The target is the ADP-ribose pyrophosphatase YjhB, a NUDIX family protein from Fodinibius.

Target sequence: MESGSIFSHRLRTRVCGLLVRSQKILLTQIYSPAQNALVWMPPGGALKPGETLREALAREFAEETSLEVTVRDLLHINEFIESPFHAIEFFFEVSDPQGEVALGTDPELDEEDQLLRDIQWFPTGDLPEESFSPRSLLAVIRNWENRQSLPISEHK

Starting antibody Fv, numbered sequentially along each chain: VH: DVQLVESGGGLVQPGGSRKLSCSASGFTFSEFNMHWVRQAPEKGLEWVAYIRRVEGDPYYADTVKGRFTISRDDPKNTLFLQMTSLRSEDTAMYYCVRGRRDGKPGANFFWGQGTTLTVSS VL: DIVMTQATSSVPVTPGESVSISCRSSKSLYAKVNGSKLYWFLQRPGQSPQLLIYRASTRESGVPDRFSGSGSGTAFTLTISRLEAEDVGVYYCMQRFNMMATFGAGTKLELK

Structure prediction before any mutation:
Amino acid sequence: MESGSIFSHRLRTRVCGLLVRSQKILLTQIYSPAQNALVWMPPGGALKPGETLREALAREFAEETSLEVTVRDLLHINEFIESPFHAIEFFFEVSDPQGEVALGTDPELDEEDQLLRDIQWFPTGDLPEESFSPRSLLAVIRNWENRQSLPISEHK
Amino acid sequence: DVQLVESGGGLVQPGGSRKLSCSASGFTFSEFNMHWVRQAPEKGLEWVAYIRRVEGDPYYADTVKGRFTISRDDPKNTLFLQMTSLRSEDTAMYYCVRGRRDGKPGANFFWGQGTTLTVSS
Amino acid sequence: DIVMTQATSSVPVTPGESVSISCRSSKSLYAKVNGSKLYWFLQRPGQSPQLLIYRASTRESGVPDRFSGSGSGTAFTLTISRLEAEDVGVYYCMQRFNMMATFGAGTKLELK
């Protein structure tokens, strides 16, 4: 599966939230066109023009999970480069969830274009590693207590 | 009235190239995802490609990836399929298909009448 | 890739009867928020296909209630109750779970 024209490549900025409670992290399952596969990843999405990273994260997290969260520190940056896809992904800790978890949709997309498939809590010690994205984030989540001391940026 | 009129088919030799066109009218073309679907003689339906209304991102079946290019010209209400390195198995009726638009009355899937491509020596 | 299998290629039918058509996918098509990404189309003789069912079980606007879809995950059924003569044609299932839409091979309903 490939997308884009030979003259139209898009650099995207994405923000995602790491919500860890009682040694479990909340993940969403999405279909990734770039990987042509189902992946589990922290809830999040792309910035809209005019938003700060933190504003976009609060919005996207609520859209995908139905939770309002407090955005905390930036913990990880991932560069996703799989031609024709190119994204810079920022991962923040989030906390203090308000509301009840319910999988949402992307309101800008029609049903046939929706990428979200599922939402679940996973033990931080038993992540779905074969289908987890990005792999560079696994170390941060497995060593949650030391999350502030791990490398922030990796190309994967 | 909604119309999708495909053109550009005909006879092509193996290894050849051909560009199909689909002229749309009766609806706001830019508001819809668009597809190409083909049907080989006396065979079933096979999705070929689609192009989104948002950002114009194209997607392809594995059988045509790297050989076919879908594109759209929204100002001209036209969908295209550029085909190269054609093979005999590409012989089919090619349908232009408007995708369903959620929440918009009358925005159902709509299929054109098709144009026939024959790849033969 | 997700393979869609319609095991039965042809079914002779009589108006007034109920008919079921099966479709299986090689991978689950379930999406928690929107149900299964499974569509049913009918192609009547000499016509272009028309959508009957989406999300495995939701009828498209204008489709008679004698058409119903069921199933989830990997196994799906289209049922036509009180079949009418104009319901003959080829029925295709289609998945849109991975953006790479794929169709089953089709099941033809034809009058006895």

All structures and binding changes described here are computational predictions, not experimental observations.

## Design 1: heavy 58

The first change is heavy P58→T, in CDR-H2. The starting design is the baseline, and its placement on the target is too uncertain to say what P58 touches. The variant is predicted to be a roughly equivalent binder. Its placement is just as unsettled, and the change is not kept.

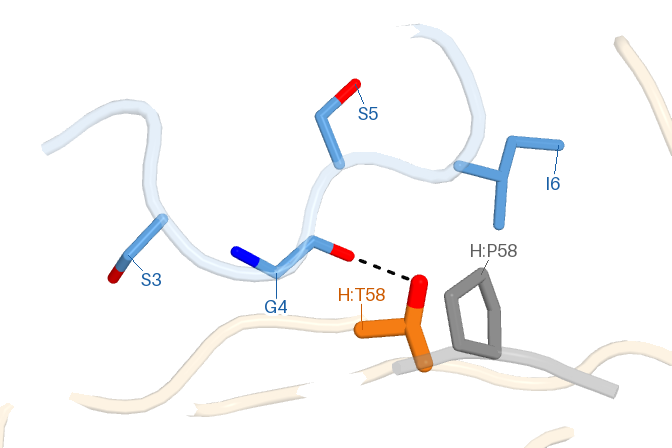
Heavy P58→T near target S3, G4, S5 and I6, with the old side chain gray, the new one orange and target residues blue. Each close-up shows one of several predicted models, with close polar atoms joined by dashes; only those that persist from model to model count as bonds in the text.

## Design 2: heavy 33 and 102

Heavy N33→K in CDR-H1 comes with heavy D102→H in CDR-H3, neither original residue having a reliable contact. In this mutant, predicted binding is preserved. The pair makes the loops more positive, but no dependable binding mode emerges, and the baseline stays.

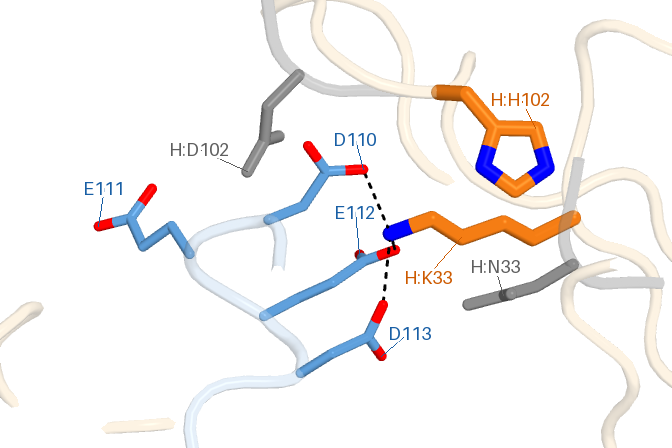
Heavy N33→K and D102→H with target D110, E111, E112 and D113.

## Design 3: heavy 57 and light 54

Heavy D57→N removes a negative charge from CDR-H2, while light Y54→D puts one in place of a framework aromatic ring. The original residues' partners are uncertain. Together, the changes render the binder less sticky toward the target in the model. With no trustworthy structure, the loss cannot be traced to either, and both are dropped.

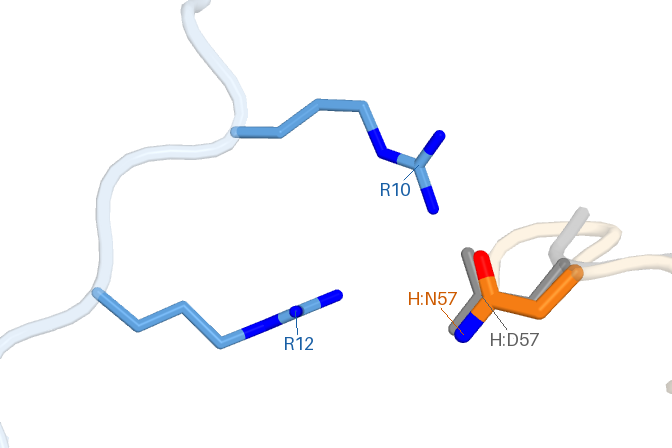
Heavy D57→N with target R10 and R12.

## Design 4: light 30

Light Y30→F removes a hydroxyl from a CDR-L1 residue with no established contact. With it introduced, predicted affinity holds about steady. The binder's position remains unresolved, so we learn little about the hydroxyl, and Y30 stays.

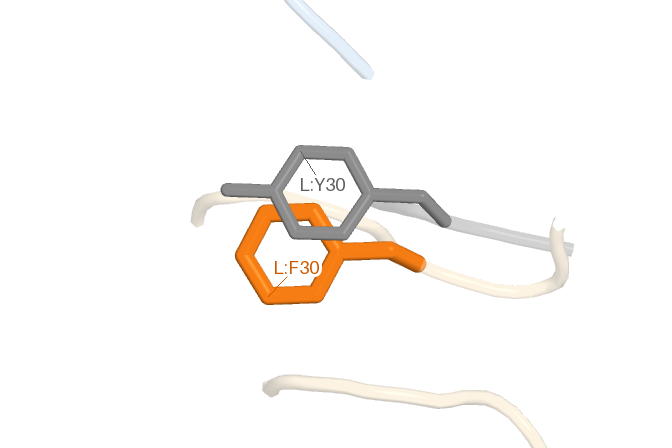
Light Y30→F, with no target residue close enough to be drawn.

## Design 5: heavy 55

Heavy E55→D shortens an acidic CDR-H2 side chain whose partners are likewise unknown. If this is engineered into the binder, the target is expected to find it a tighter partner.

The complex now takes a well-defined arrangement, in which D55 forms a salt bridge with R12 on a target strand. Since the charge is unchanged, geometry is the likely reason: aspartate is one methylene shorter and may present its carboxylate better. This design becomes the baseline.

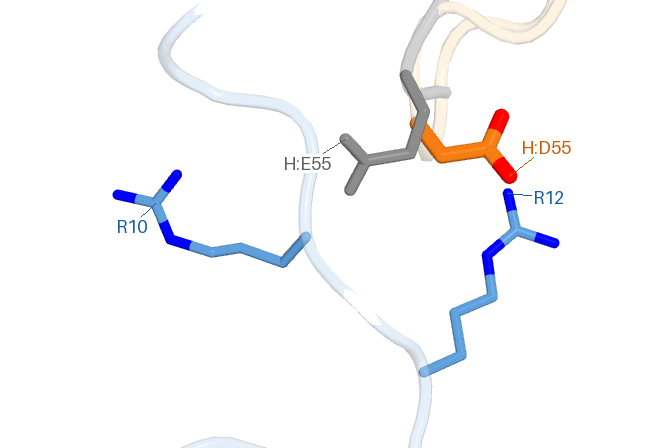
Heavy E55→D with target R10 and R12.

## Design 6: light 99

Light M99→I alters a CDR-L3 residue that rests against target Y31, D113 and L115. Set against the baseline, the variant is a weaker binder by prediction.

I99 retains only Y31. Elsewhere, heavy V54 leaves target L109 and light K37 loses its salt bridge to target E111, among other shifts. Isoleucine is hydrophobic too, but it is shorter and branches near the backbone, so it probably cannot follow methionine's path across this surface. M99 stays.

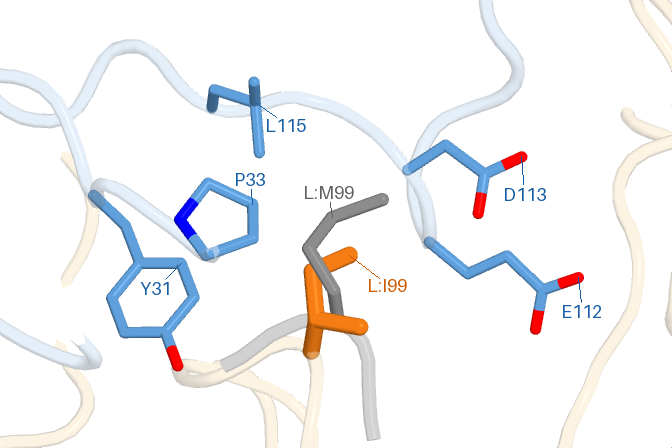
Light M99→I with target Y31, P33, E112, D113 and L115.

## Design 7: heavy 52 and 57

Heavy R52→P and D57→T both lie in CDR-H2, where R52 leans on target D113 and D57 forms a salt bridge with target R12. In this mutant, predicted binding is greatly diminished.

The binder no longer has a dependable placement. Threonine cannot replace the ion pair, and proline may distort the loop while removing a positive charge beside an acid. Either could be responsible, and neither is kept.

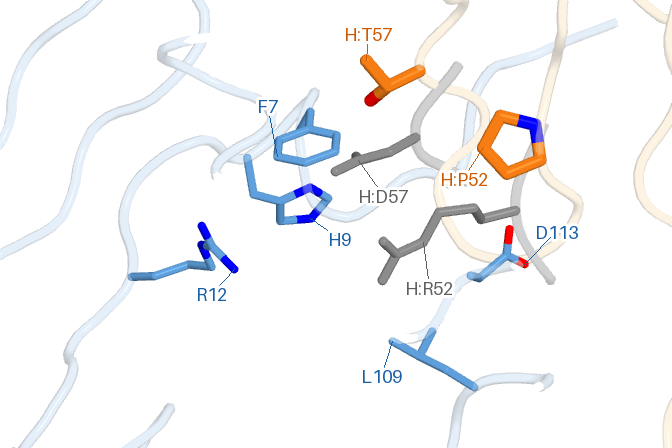
Heavy R52→P and D57→T with target F7, H9, R12, L109 and D113.

## Design 8: light 37

Light K37→F replaces a CDR-L1 lysine that forms a salt bridge with target E111 and hydrogen-bonds to its backbone, but also sits near the positive target R117. The change renders the modelled binder stickier toward the target.

F37 lies against R117, while light K32 and V33 gain contact with target L103 and T105, respectively. Heavy D102 also draws near the like charge of target E111. Relieving the lysine's repulsion and giving arginine a ring to rest on apparently outweighs the lost bonds. This is the new baseline, carrying heavy D55 and light F37.

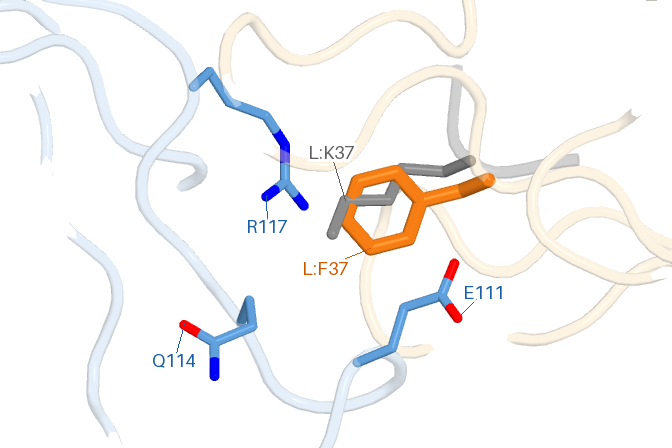
Light K37→F with target E111, Q114 and R117.

## Design 9: heavy 102 and light 99

Heavy D102→T is paired with light M99→P. D102 nestles against target D110 and E111, making hydrogen bonds involving backbone atoms despite the like charges; M99 touches target Y31, D113 and L115. With both changes introduced, computed affinity falls.

T102 keeps those contacts without the repulsion, but P99 reaches only Y31. Light K32 also loses target L103, and light R96 loses its close fit against target E112. Design 6 makes the loss of methionine the likelier cause, though threonine is not tested alone. Both changes are discarded.

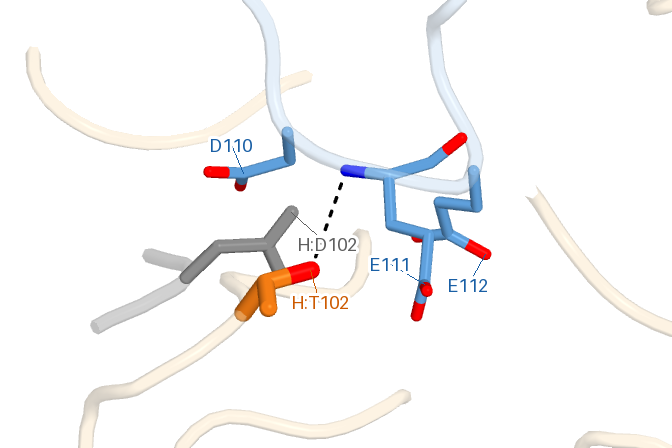
Heavy D102→T with target D110, E111 and E112.

## Design 10: light 98

Light N98→E adds length and negative charge to a CDR-L3 residue lying against target Y31. The target is predicted to find this binder a far looser partner.

E98 still touches Y31, but neighbouring light M99 loses target D113 and L115. The change may displace the loop, and an extra acid may be unwelcome near the target's acidic stretch. N98 is retained.

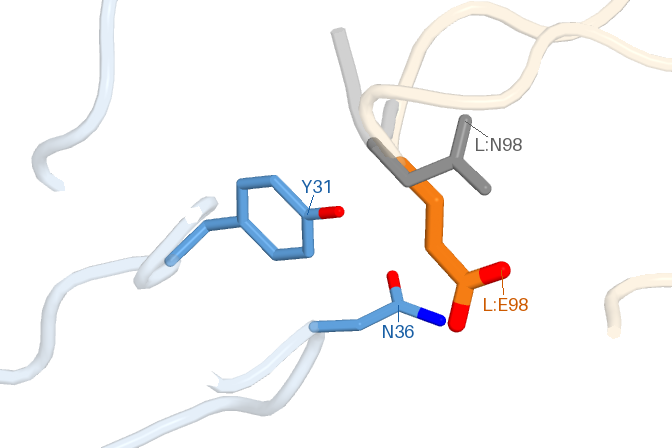
Light N98→E with target Y31 and N36.

## Design 11: heavy 52 and light 98

Heavy R52→Q and light N98→Q put glutamine in place of residues touching target D113 and Y31, respectively. Against the baseline, this variant is predicted to be a weaker binder.

Both contacts survive, with added hydrogen bonds from Q52 to target D113 and from Q98 to target N36. Light M99 gains target P33, while heavy V54 loses target L109. The new bonds may not repay the loss of arginine's charge, or position 98 may dislike a longer side chain, which would also fit design 10. The pair cannot separate these explanations, and the baseline stays.

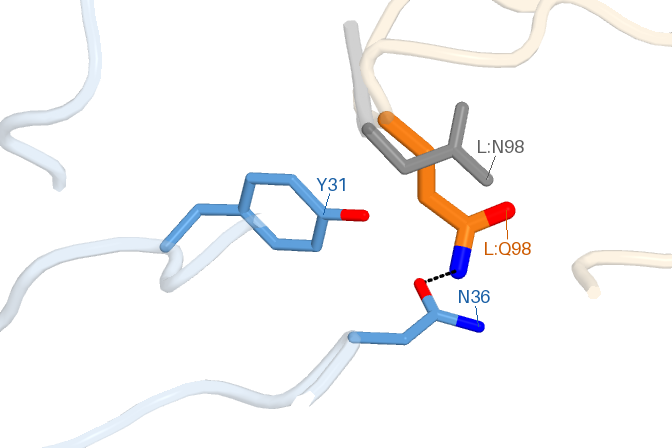
Light N98→Q with target Y31 and N36.

## Design 12: light 99

Light M99→I is now made with light F37 present, where M99 still touches target Y31, D113 and L115. The mutant's predicted binding is sharply diminished.

I99 touches Y31 and P33 and makes a backbone hydrogen bond to Y31, but again misses D113 and L115. Heavy Y59 gains target F85, while heavy V54 loses target L109 and light K32 loses target L103. These scattered shifts suggest that the branched side chain disturbs how the whole binder sits. M99 remains.

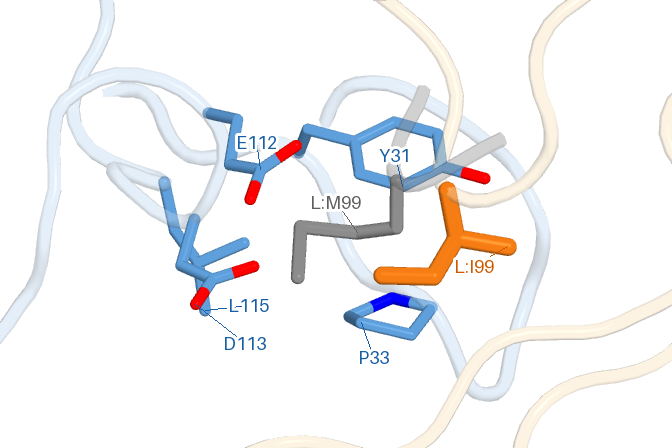
Light M99→I with target Y31, P33, E112, D113 and L115.

## Design 13: light 54

Light Y54→F removes the hydroxyl from a framework residue that only grazes target E111. In the model, this leaves the binder about as sticky as before. F54 brushes E111 in the same way, and heavy N33 gains contact with target E112. The hydroxyl seems to contribute little, and the change is not adopted.

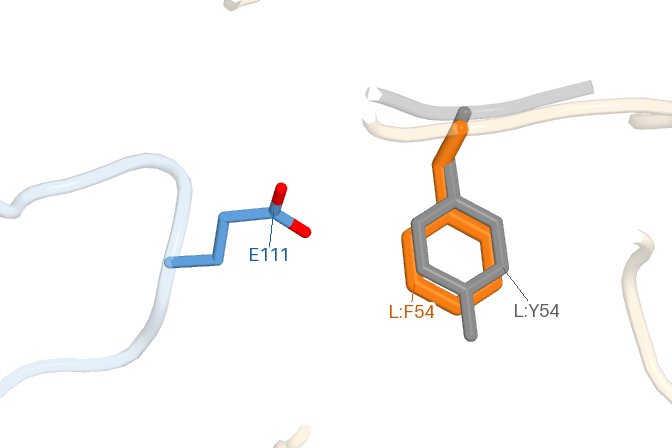
Light Y54→F with target E111.

## Design 14: light 34 and 100

Light N34→G in CDR-L1 comes with light M100→R in CDR-L3. N34 only skims target T105, E111, Q114 and L116, and M100 has no consistent partner. With the pair introduced, predicted affinity rises greatly.

G34 makes no lasting contact, while light R100 hydrogen-bonds to target N36. Heavy R100 gains a salt bridge to target E111, and light F37 extends its contact to target E112 and Q114, although light A31, V33 and R96 each give up a contact. Glycine may let CDR-L1 settle, and arginine adds polar reach and positive charge, but neither can be credited alone. Both are kept.

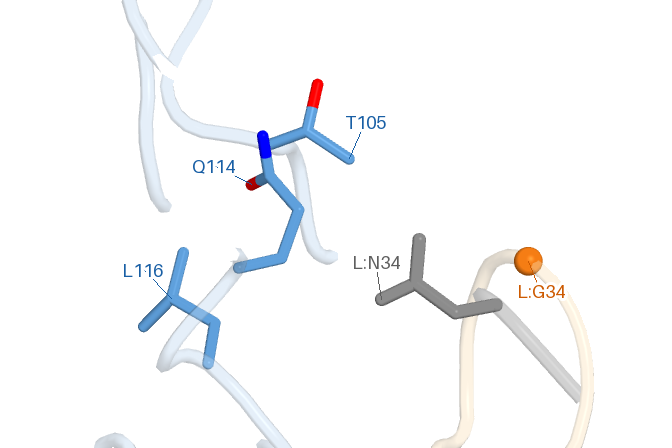
Light N34→G with target T105, Q114 and L116.

## What the target wants

Design 14 is the best overall, carrying heavy E55→D and light N34→G, K37→F and M100→R. It has a well-defined modelled interface and is predicted to bind far better than the start.

Final sequence: VH: DVQLVESGGGLVQPGGSRKLSCSASGFTFSEFNMHWVRQAPEKGLEWVAYIRRVDGDPYYADTVKGRFTISRDDPKNTLFLQMTSLRSEDTAMYYCVRGRRDGKPGANFFWGQGTTLTVSS VL: DIVMTQATSSVPVTPGESVSISCRSSKSLYAKVGGSFLYWFLQRPGQSPQLLIYRASTRESGVPDRFSGSGSGTAFTLTISRLEAEDVGVYYCMQRFNMRATFGAGTKLELK

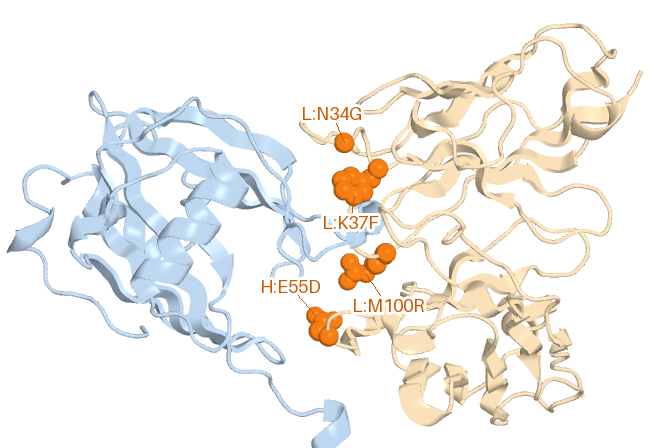
The final complex, with the target pale blue, the binder pale orange and side chains that differ from the start as orange spheres.

The predictions favor arginines and hydrogen-bond donors around the target's acidic stretch, D110 to D113. Heavy R53 and R101 pair with D110, heavy R100 and light R55 with E111, and light R96 with E112 and D113. Heavy N33 and Y50 and light Y39 add hydrogen bonds.

Near target R12, short acids are favored at heavy 55 and 57, with D57 holding the salt bridge in the final model. Beside target R117, light 37 does better aromatic than positive. Light F97 also rests against R117, light K32 pairs with target D118, and heavy V54 supplies nonpolar contact with target L109.

Along target Y31, P33 and N36, the predictions favor asparagine at light 98, flexible methionine at light 99, and arginine at light 100 together with glycine at light 34. They argue against isoleucine at light 99 and glutamate at light 98. On the weaker evidence of paired changes, they also discourage proline at light 99 and replacing heavy R52 or D57.